# Fitting a nanobody to a YceI-like protein

The starting design is a 119-residue nanobody that sits against the strands of its target, a bacterial lipid/polyisoprenoid-binding YceI-like domain-containing protein. All structures and binding effects here are computed, not measured.

Target sequence: MHIRHLTVAAVFAALALASCDKPAEPGPSATGGTEAPATPAPGFAHAMTSDMSGYYMPVGDVAVGKWRLNHLFVGQSTDFQSWEGGSRSATFAPVMLQFDDATSPMVETELGETRSVTARVLPTSYAVSDTAVAFSGQSAELGRVTFEGRLDPGALATAKRNLGGDGVVMTGRLRVGDQTVEGVRMTWWMGD

Starting nanobody: EVQLLESGGGEVQPGGSLRLSCAASGFTFRLLFMSWYRQAPGKQREWVSHIESEGKTVYAESVKGRFTISRDNAKNTLYLQMSSLRAEDTAVYYCARFEIDDDIVSIVWGQGTLVTVKP

A model of the two together, with the target as the first chain:
Amino acid sequence: MHIRHLTVAAVFAALALASCDKPAEPGPSATGGTEAPATPAPGFAHAMTSDMSGYYMPVGDVAVGKWRLNHLFVGQSTDFQSWEGGSRSATFAPVMLQFDDATSPMVETELGETRSVTARVLPTSYAVSDTAVAFSGQSAELGRVTFEGRLDPGALATAKRNLGGDGVVMTGRLRVGDQTVEGVRMTWWMGD
Amino acid sequence: EVQLLESGGGEVQPGGSLRLSCAASGFTFRLLFMSWYRQAPGKQREWVSHIESEGKTVYAESVKGRFTISRDNAKNTLYLQMSSLRAEDTAVYYCARFEIDDDIVSIVWGQGTLVTVKP
């Protein structure tokens, strides 16, 4: 049972919910002689000092039923800013999980064989920092999907200097529906 | 739902110090981490610092070495000790609390407290 209906105290400026529906106010902090600051949408925020973008690849087989975790994607800071400012695509987000259907046929691509059926999970909420990733999303194929990970910024910096590699940069927990996979370990890869 | 109340803002001379507090009240299901953000006039809100539930701290480069984030778990209070303040630090400072409730990540924002560093 969540306790959500006691109202959040009003902010000094009339802050909107996380989902602002009008263009951001880029100028001074308020209008009418004062500037109104833009606020991020509830449930989405990032707090990063470094470039965490790339593909986080599970070590070993991480699966729930037929769905195998292929990667967690993290975008660039501009992707986070656009999403949090209200520019939200139905096909791309600054944090996404992708799964392969391990029972689907393999197909040949320019980069090798891959599964023919995949599911991309877009976020309904996230919080991302240099040391933590928290993600929740909904998927027609998988239902509710959550991921909580702890990043090691030093290991990530090393992986980036090596242009990838076998070092674990993140450990975490995946939940798909009511099934949980503990101890998920992930390496980093720039993509392509 | 948790509510956050910041305090400790005010006017200070360059090179001065201030200590911000953020008191949390209400129920939460699970705390992930707590953060400070700030927003200067005409600028986007920017991240300043965060502290994880286990106590690890991280700082934006612009404040590293001058600001210290800390917390008192018994009081449900987050602190930001600011020193060597500069005109560029003038902003409304917000605390934020990152939670999971029923497997949904949510972010609770405080009302903000104004810090003015006089030129």

Numbering runs sequentially along each chain, not by an antibody scheme, and residues belong to the nanobody unless marked as the target's.

CDR3 forms backbone hydrogen bonds to target S125, S136 and R144, and lays I107 across target G43, F44 and A45. F33 and F98 cover an alanine-rich patch around target A127, while R30, E54 and D103 form salt bridges.

## The CDR loops along the strands

Problem: Does the variant with E52→H and D101→L lose or gain affinity relative to the start?

Solution: It loses predicted affinity. E52 in CDR2 hydrogen-bonds to target T131, while D101 in CDR3 has no steady partner. The variant cannot be placed reliably, and neither change can be blamed alone.

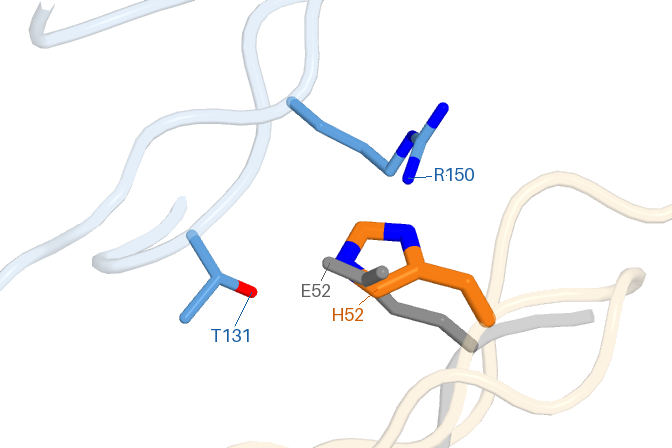
E52→H beside target T131 and R150, with the old side chain gray, the new one orange and target residues blue. In every panel, a dashed line is a polar contact in that particular model; some don't hold up in repeat predictions, and the text doesn't count them.

Problem: Do F33→M and E54→N together weaken or strengthen binding?

Solution: They weaken it in the prediction. F33 in CDR1 rests on target A127 and A132, and E54 in CDR2 pairs with target R150. Losing the ring, the charge or both may explain why no convincing pose emerges.

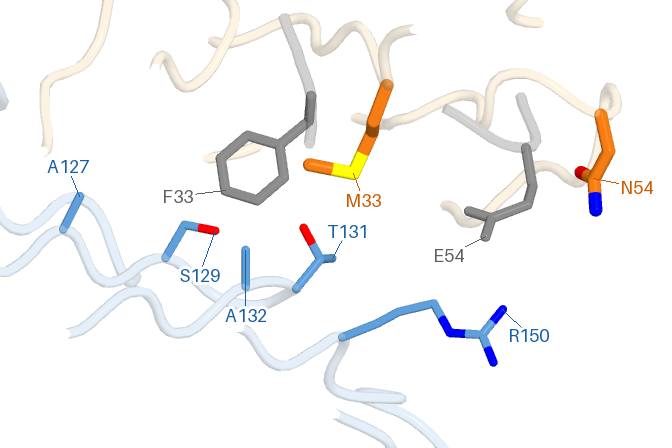
F33→M and E54→N with target A127, S129, T131, A132 and R150.

Problem: Does the L32→Y variant bind less or more avidly than the start?

Solution: Less avidly, as modelled. L32 in CDR1 only grazes target A134 and E148. Tyrosine may be too bulky here, though the variant's placement is uncertain.

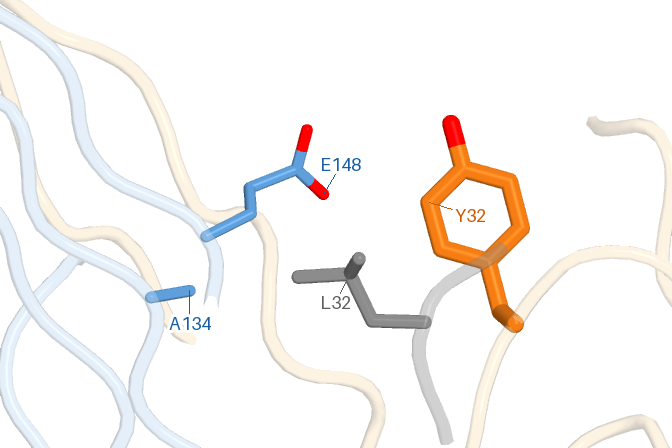
L32→Y laid onto the earlier pose, near target A134 and E148.

## The alanine patch and its surroundings

Problem: Suppose V58→A and F98→V are introduced together. What happens to binding?

Solution: It is predicted to improve greatly, and this variant replaces the start as the parent for further changes. Where V58 in CDR2 presses on target D130, alanine just brushes it and target T49. Where F98 in CDR3 covers target A45 and A127, valine only skims the latter.

The nanobody shifts, bringing F33 and H50 onto target A47 and taking K56 off target T131. Less bulk may let it seat better, but the two changes' contributions cannot be separated.

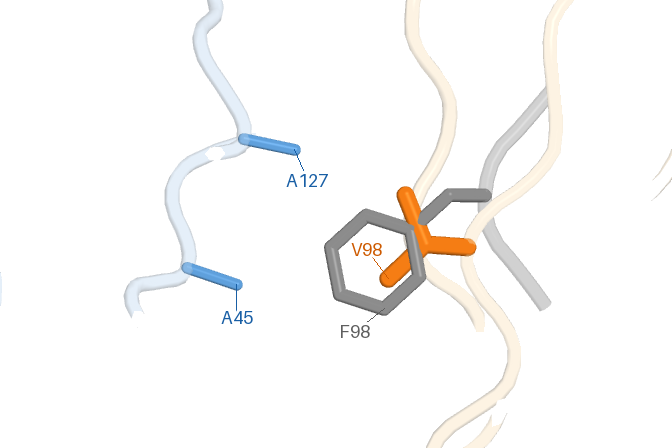
F98→V beside target A45 and A127.

Problem: Relative to this parent, is the F33→T variant a tighter or looser binder?

Solution: Far looser, by prediction. F33 now spans target A47, A127 and S129, whereas the variant has no dependable pose. Small, polar threonine probably cannot cover that surface as a flat ring does.

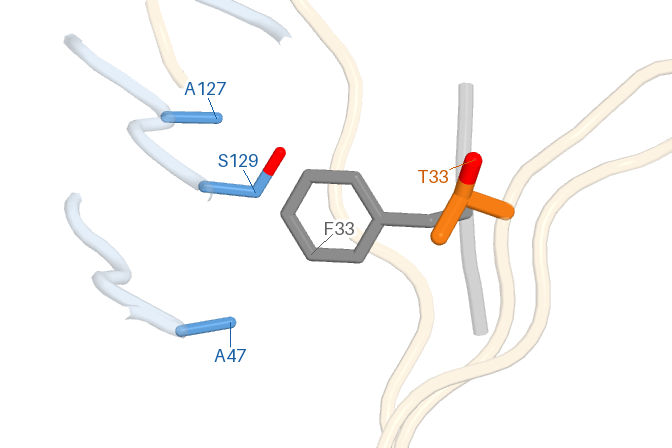
F33→T laid onto the earlier pose, with target A47, A127 and S129.

Problem: Does the V108→F variant lose or gain affinity?

Solution: Neither; predicted affinity is about the same, so the parent stays. Both side chains at this CDR3 position lean on target P40. A shifted pose adds hydrogen bonds to target T131 and T146 but sheds packing on target A47, A127 and A134, perhaps an even trade.

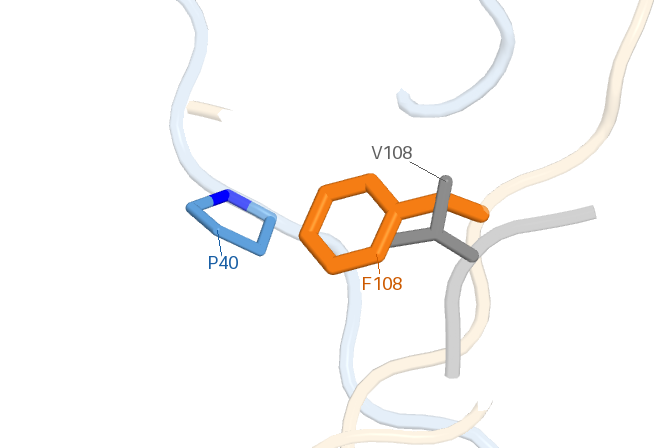
V108→F next to target P40.

Problem: Does H50→M weaken or strengthen binding?

Solution: It strengthens modelled binding and is carried forward. H50 in CDR2 lies against target A47 and hydrogen-bonds to its backbone. Methionine keeps only the packing, and its flexible, nonpolar chain may suit alanine better.

The accompanying shift could also matter. V98 reaches target A45, D102 pairs with target R144 and D103 bonds to target T146, although Y37 loses its bond to target H46.

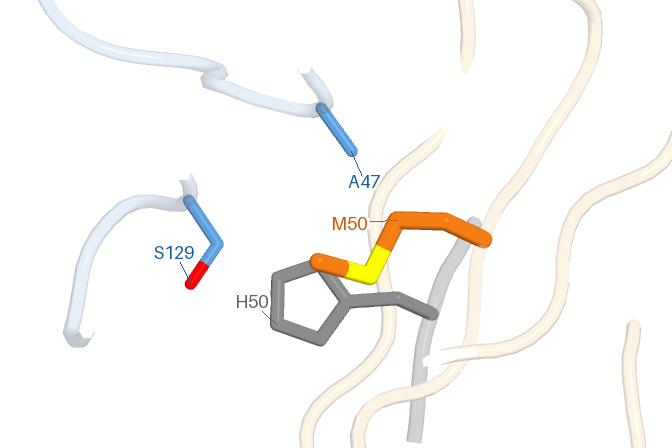
H50→M with target A47 and S129.

## CDR1 and the end of CDR3

Problem: Does the L32→G variant bind less or more avidly than the parent?

Solution: Much less avidly, the prediction says. Leucine lightly touches target A127, A134 and E148, while glycine holds no lasting contact. The pose moves, and F33 leaves target A45. Those light contacts hardly explain so large a loss; glycine may loosen the loop that positions F33.

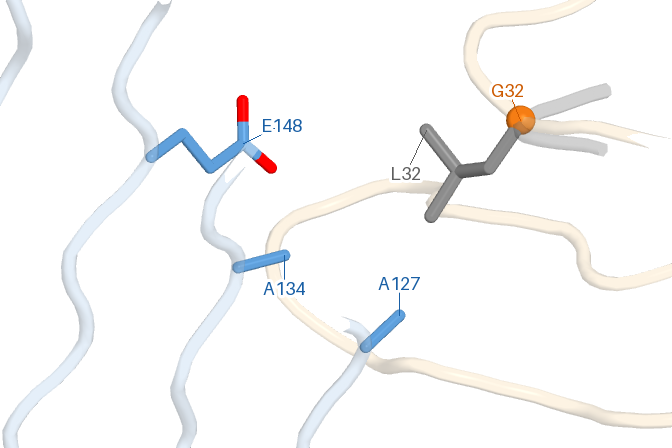
L32→G near target A127, A134 and E148.

Problem: Suppose the nanobody receives I107→R and V108→T. What happens to binding?

Solution: It is expected to weaken sharply. I107 covers target G43, F44 and A45 and shares a backbone hydrogen bond with target A41, while V108 meets target A38 and P40. The variant finds no trustworthy pose. Polar replacements plausibly suit this nonpolar stretch poorly, though neither is tested alone.

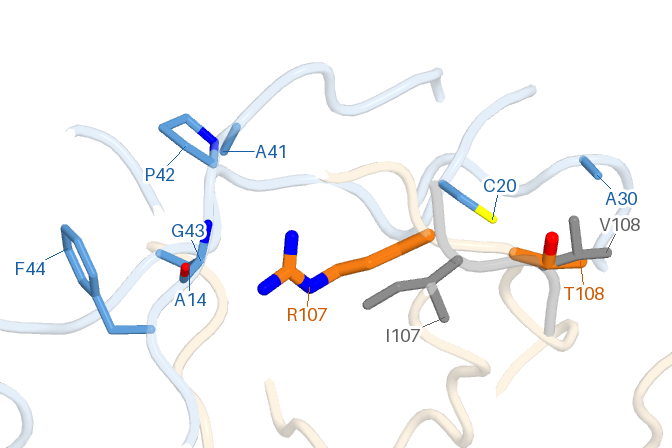
I107→R and V108→T with target residues including A41, P42, G43 and F44.

Problem: Is the F33→L variant tighter or looser than the parent?

Solution: Much looser, as computed. The parent's ring reaches target A45, A47, A127 and S129, but leucine, in a shifted pose, merely brushes the serine. Being hydrophobic seems insufficient without the ring's breadth.

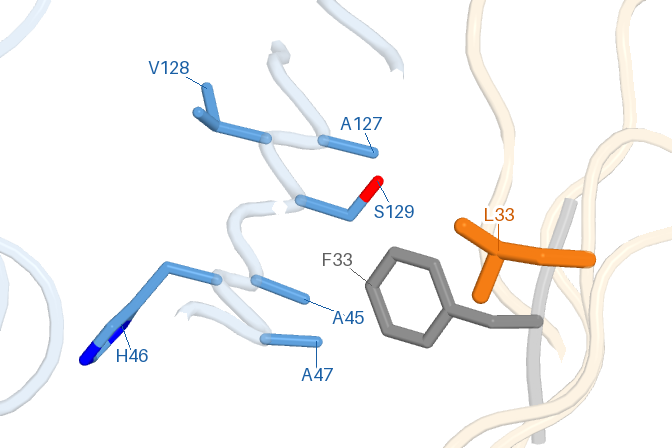
F33→L with target residues including A45, A47, A127 and S129.

Problem: Does the variant with F33→Y and I107→V lose or gain affinity?

Solution: It loses a great deal of predicted affinity. Tyrosine adds a hydroxyl at the alanine patch, and valine shortens the side chain lying over target G43, F44 and A45. Either could spoil the fit, and without a reliable pose the cause stays open.

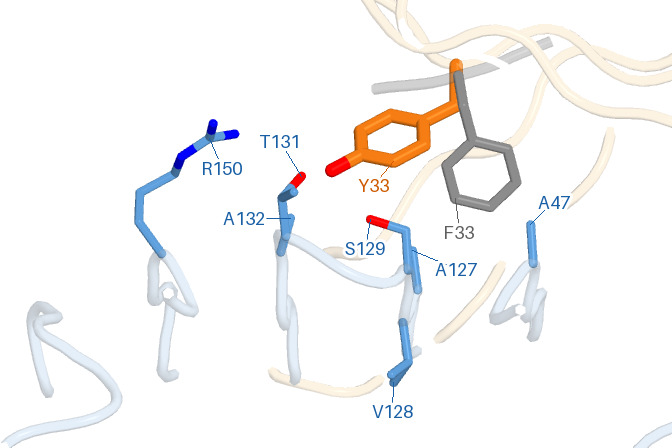
F33→Y laid onto the earlier pose, with target residues including A47, A127 and S129.

## CDR3 and the target's arginines

Problem: Does I104→D weaken or strengthen binding?

Solution: It strengthens predicted binding, giving a new parent. Isoleucine rests against target P42 and R144. Aspartate instead forms a salt bridge with that arginine and a hydrogen bond with target S136, so matching the local positive charge probably helps. As the pose adjusts, L32 meets target A132 and Y37 regains target H46, while F33 leaves target A45.

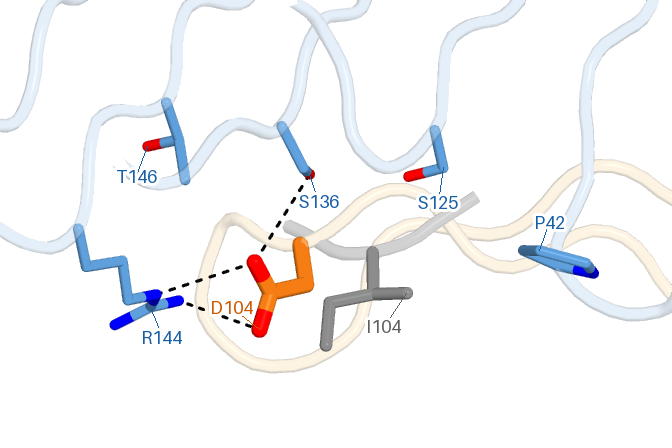
I104→D with target P42, S125, S136, R144 and T146.

Problem: Does the D103→E variant bind less or more avidly?

Solution: Less avidly in the model. Both acids pair with target R173 and R175, but glutamate gives up packing on target T146 and R175, and neighboring D102 loses its bridge to target R175. The extra length apparently nudges the loop out of place.

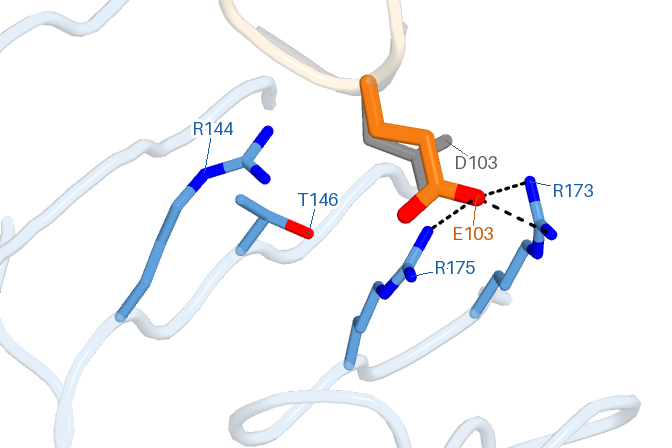
D103→E among target R144, T146, R173 and R175.

## Around target G43 to A47

Problem: Suppose I107→F is introduced. What happens to binding?

Solution: Predicted binding falls steeply. Phenylalanine still contacts target G43, F44 and A45, but the nanobody shifts. L32 leaves target A132, F33 leaves target A47, and D102 loses its backbone bond to target R144. Accommodating the ring seems to cost contacts elsewhere.

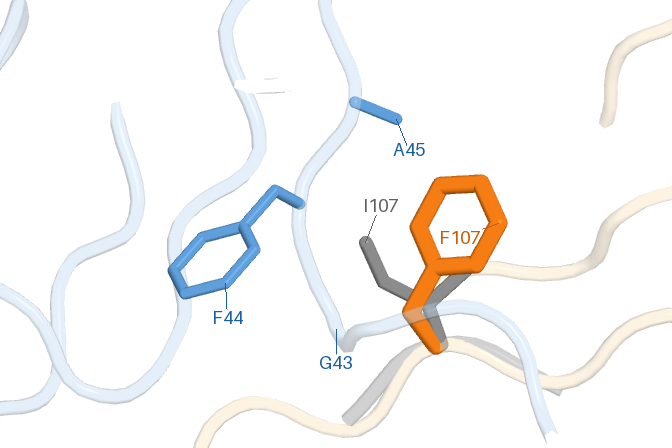
I107→F with target G43, F44 and A45, the old binder laid onto the new pose.

Problem: Relative to the parent, is the S35→D variant tighter or looser?

Solution: Far looser, by prediction. S35 in CDR1 sits just within reach of target A47. Aspartate hydrogen-bonds to target T131, but in a different pose, suggesting that the parent's arrangement cannot tolerate a charge beside the alanine patch.

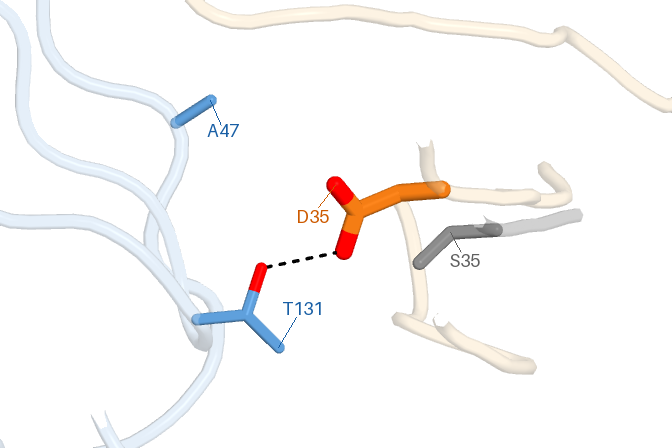
S35→D with target A47 and T131.

## The whole interface

The best design carries H50→M, V58→A, F98→V and I104→D. Its interface is confidently modelled, and it is predicted to bind far better than the start.

Final nanobody: EVQLLESGGGEVQPGGSLRLSCAASGFTFRLLFMSWYRQAPGKQREWVSMIESEGKTAYAESVKGRFTISRDNAKNTLYLQMSSLRAEDTAVYYCARVEIDDDDVSIVWGQGTLVTVKP

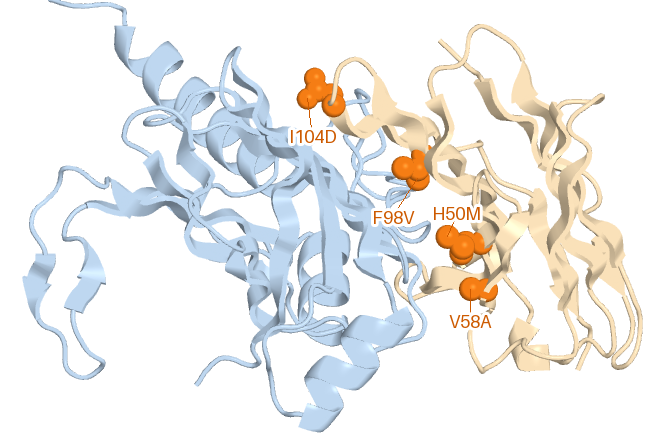
The final complex, with the target pale blue, the nanobody pale orange and side chains that differ from the start as orange spheres.

On this target, the predictions favor closely fitted nonpolar packing beside an acidic loop. Around target A47 and A127, they favor phenylalanine at 33, methionine at 50 and leucine at 32, with the smaller A58 and V98 as a pair. Isoleucine at 107 suits target G43 to A45. Aspartates at 102 to 104 meet target R144, R173 and R175, with the shorter acid preferred at 103. Y37, W47 and V105 also make contacts, though no variant tests them.

The predictions argue against replacing F33, putting glycine or tyrosine at 32, enlarging 107 to phenylalanine, making 107 and 108 polar together, or placing an acid at 35.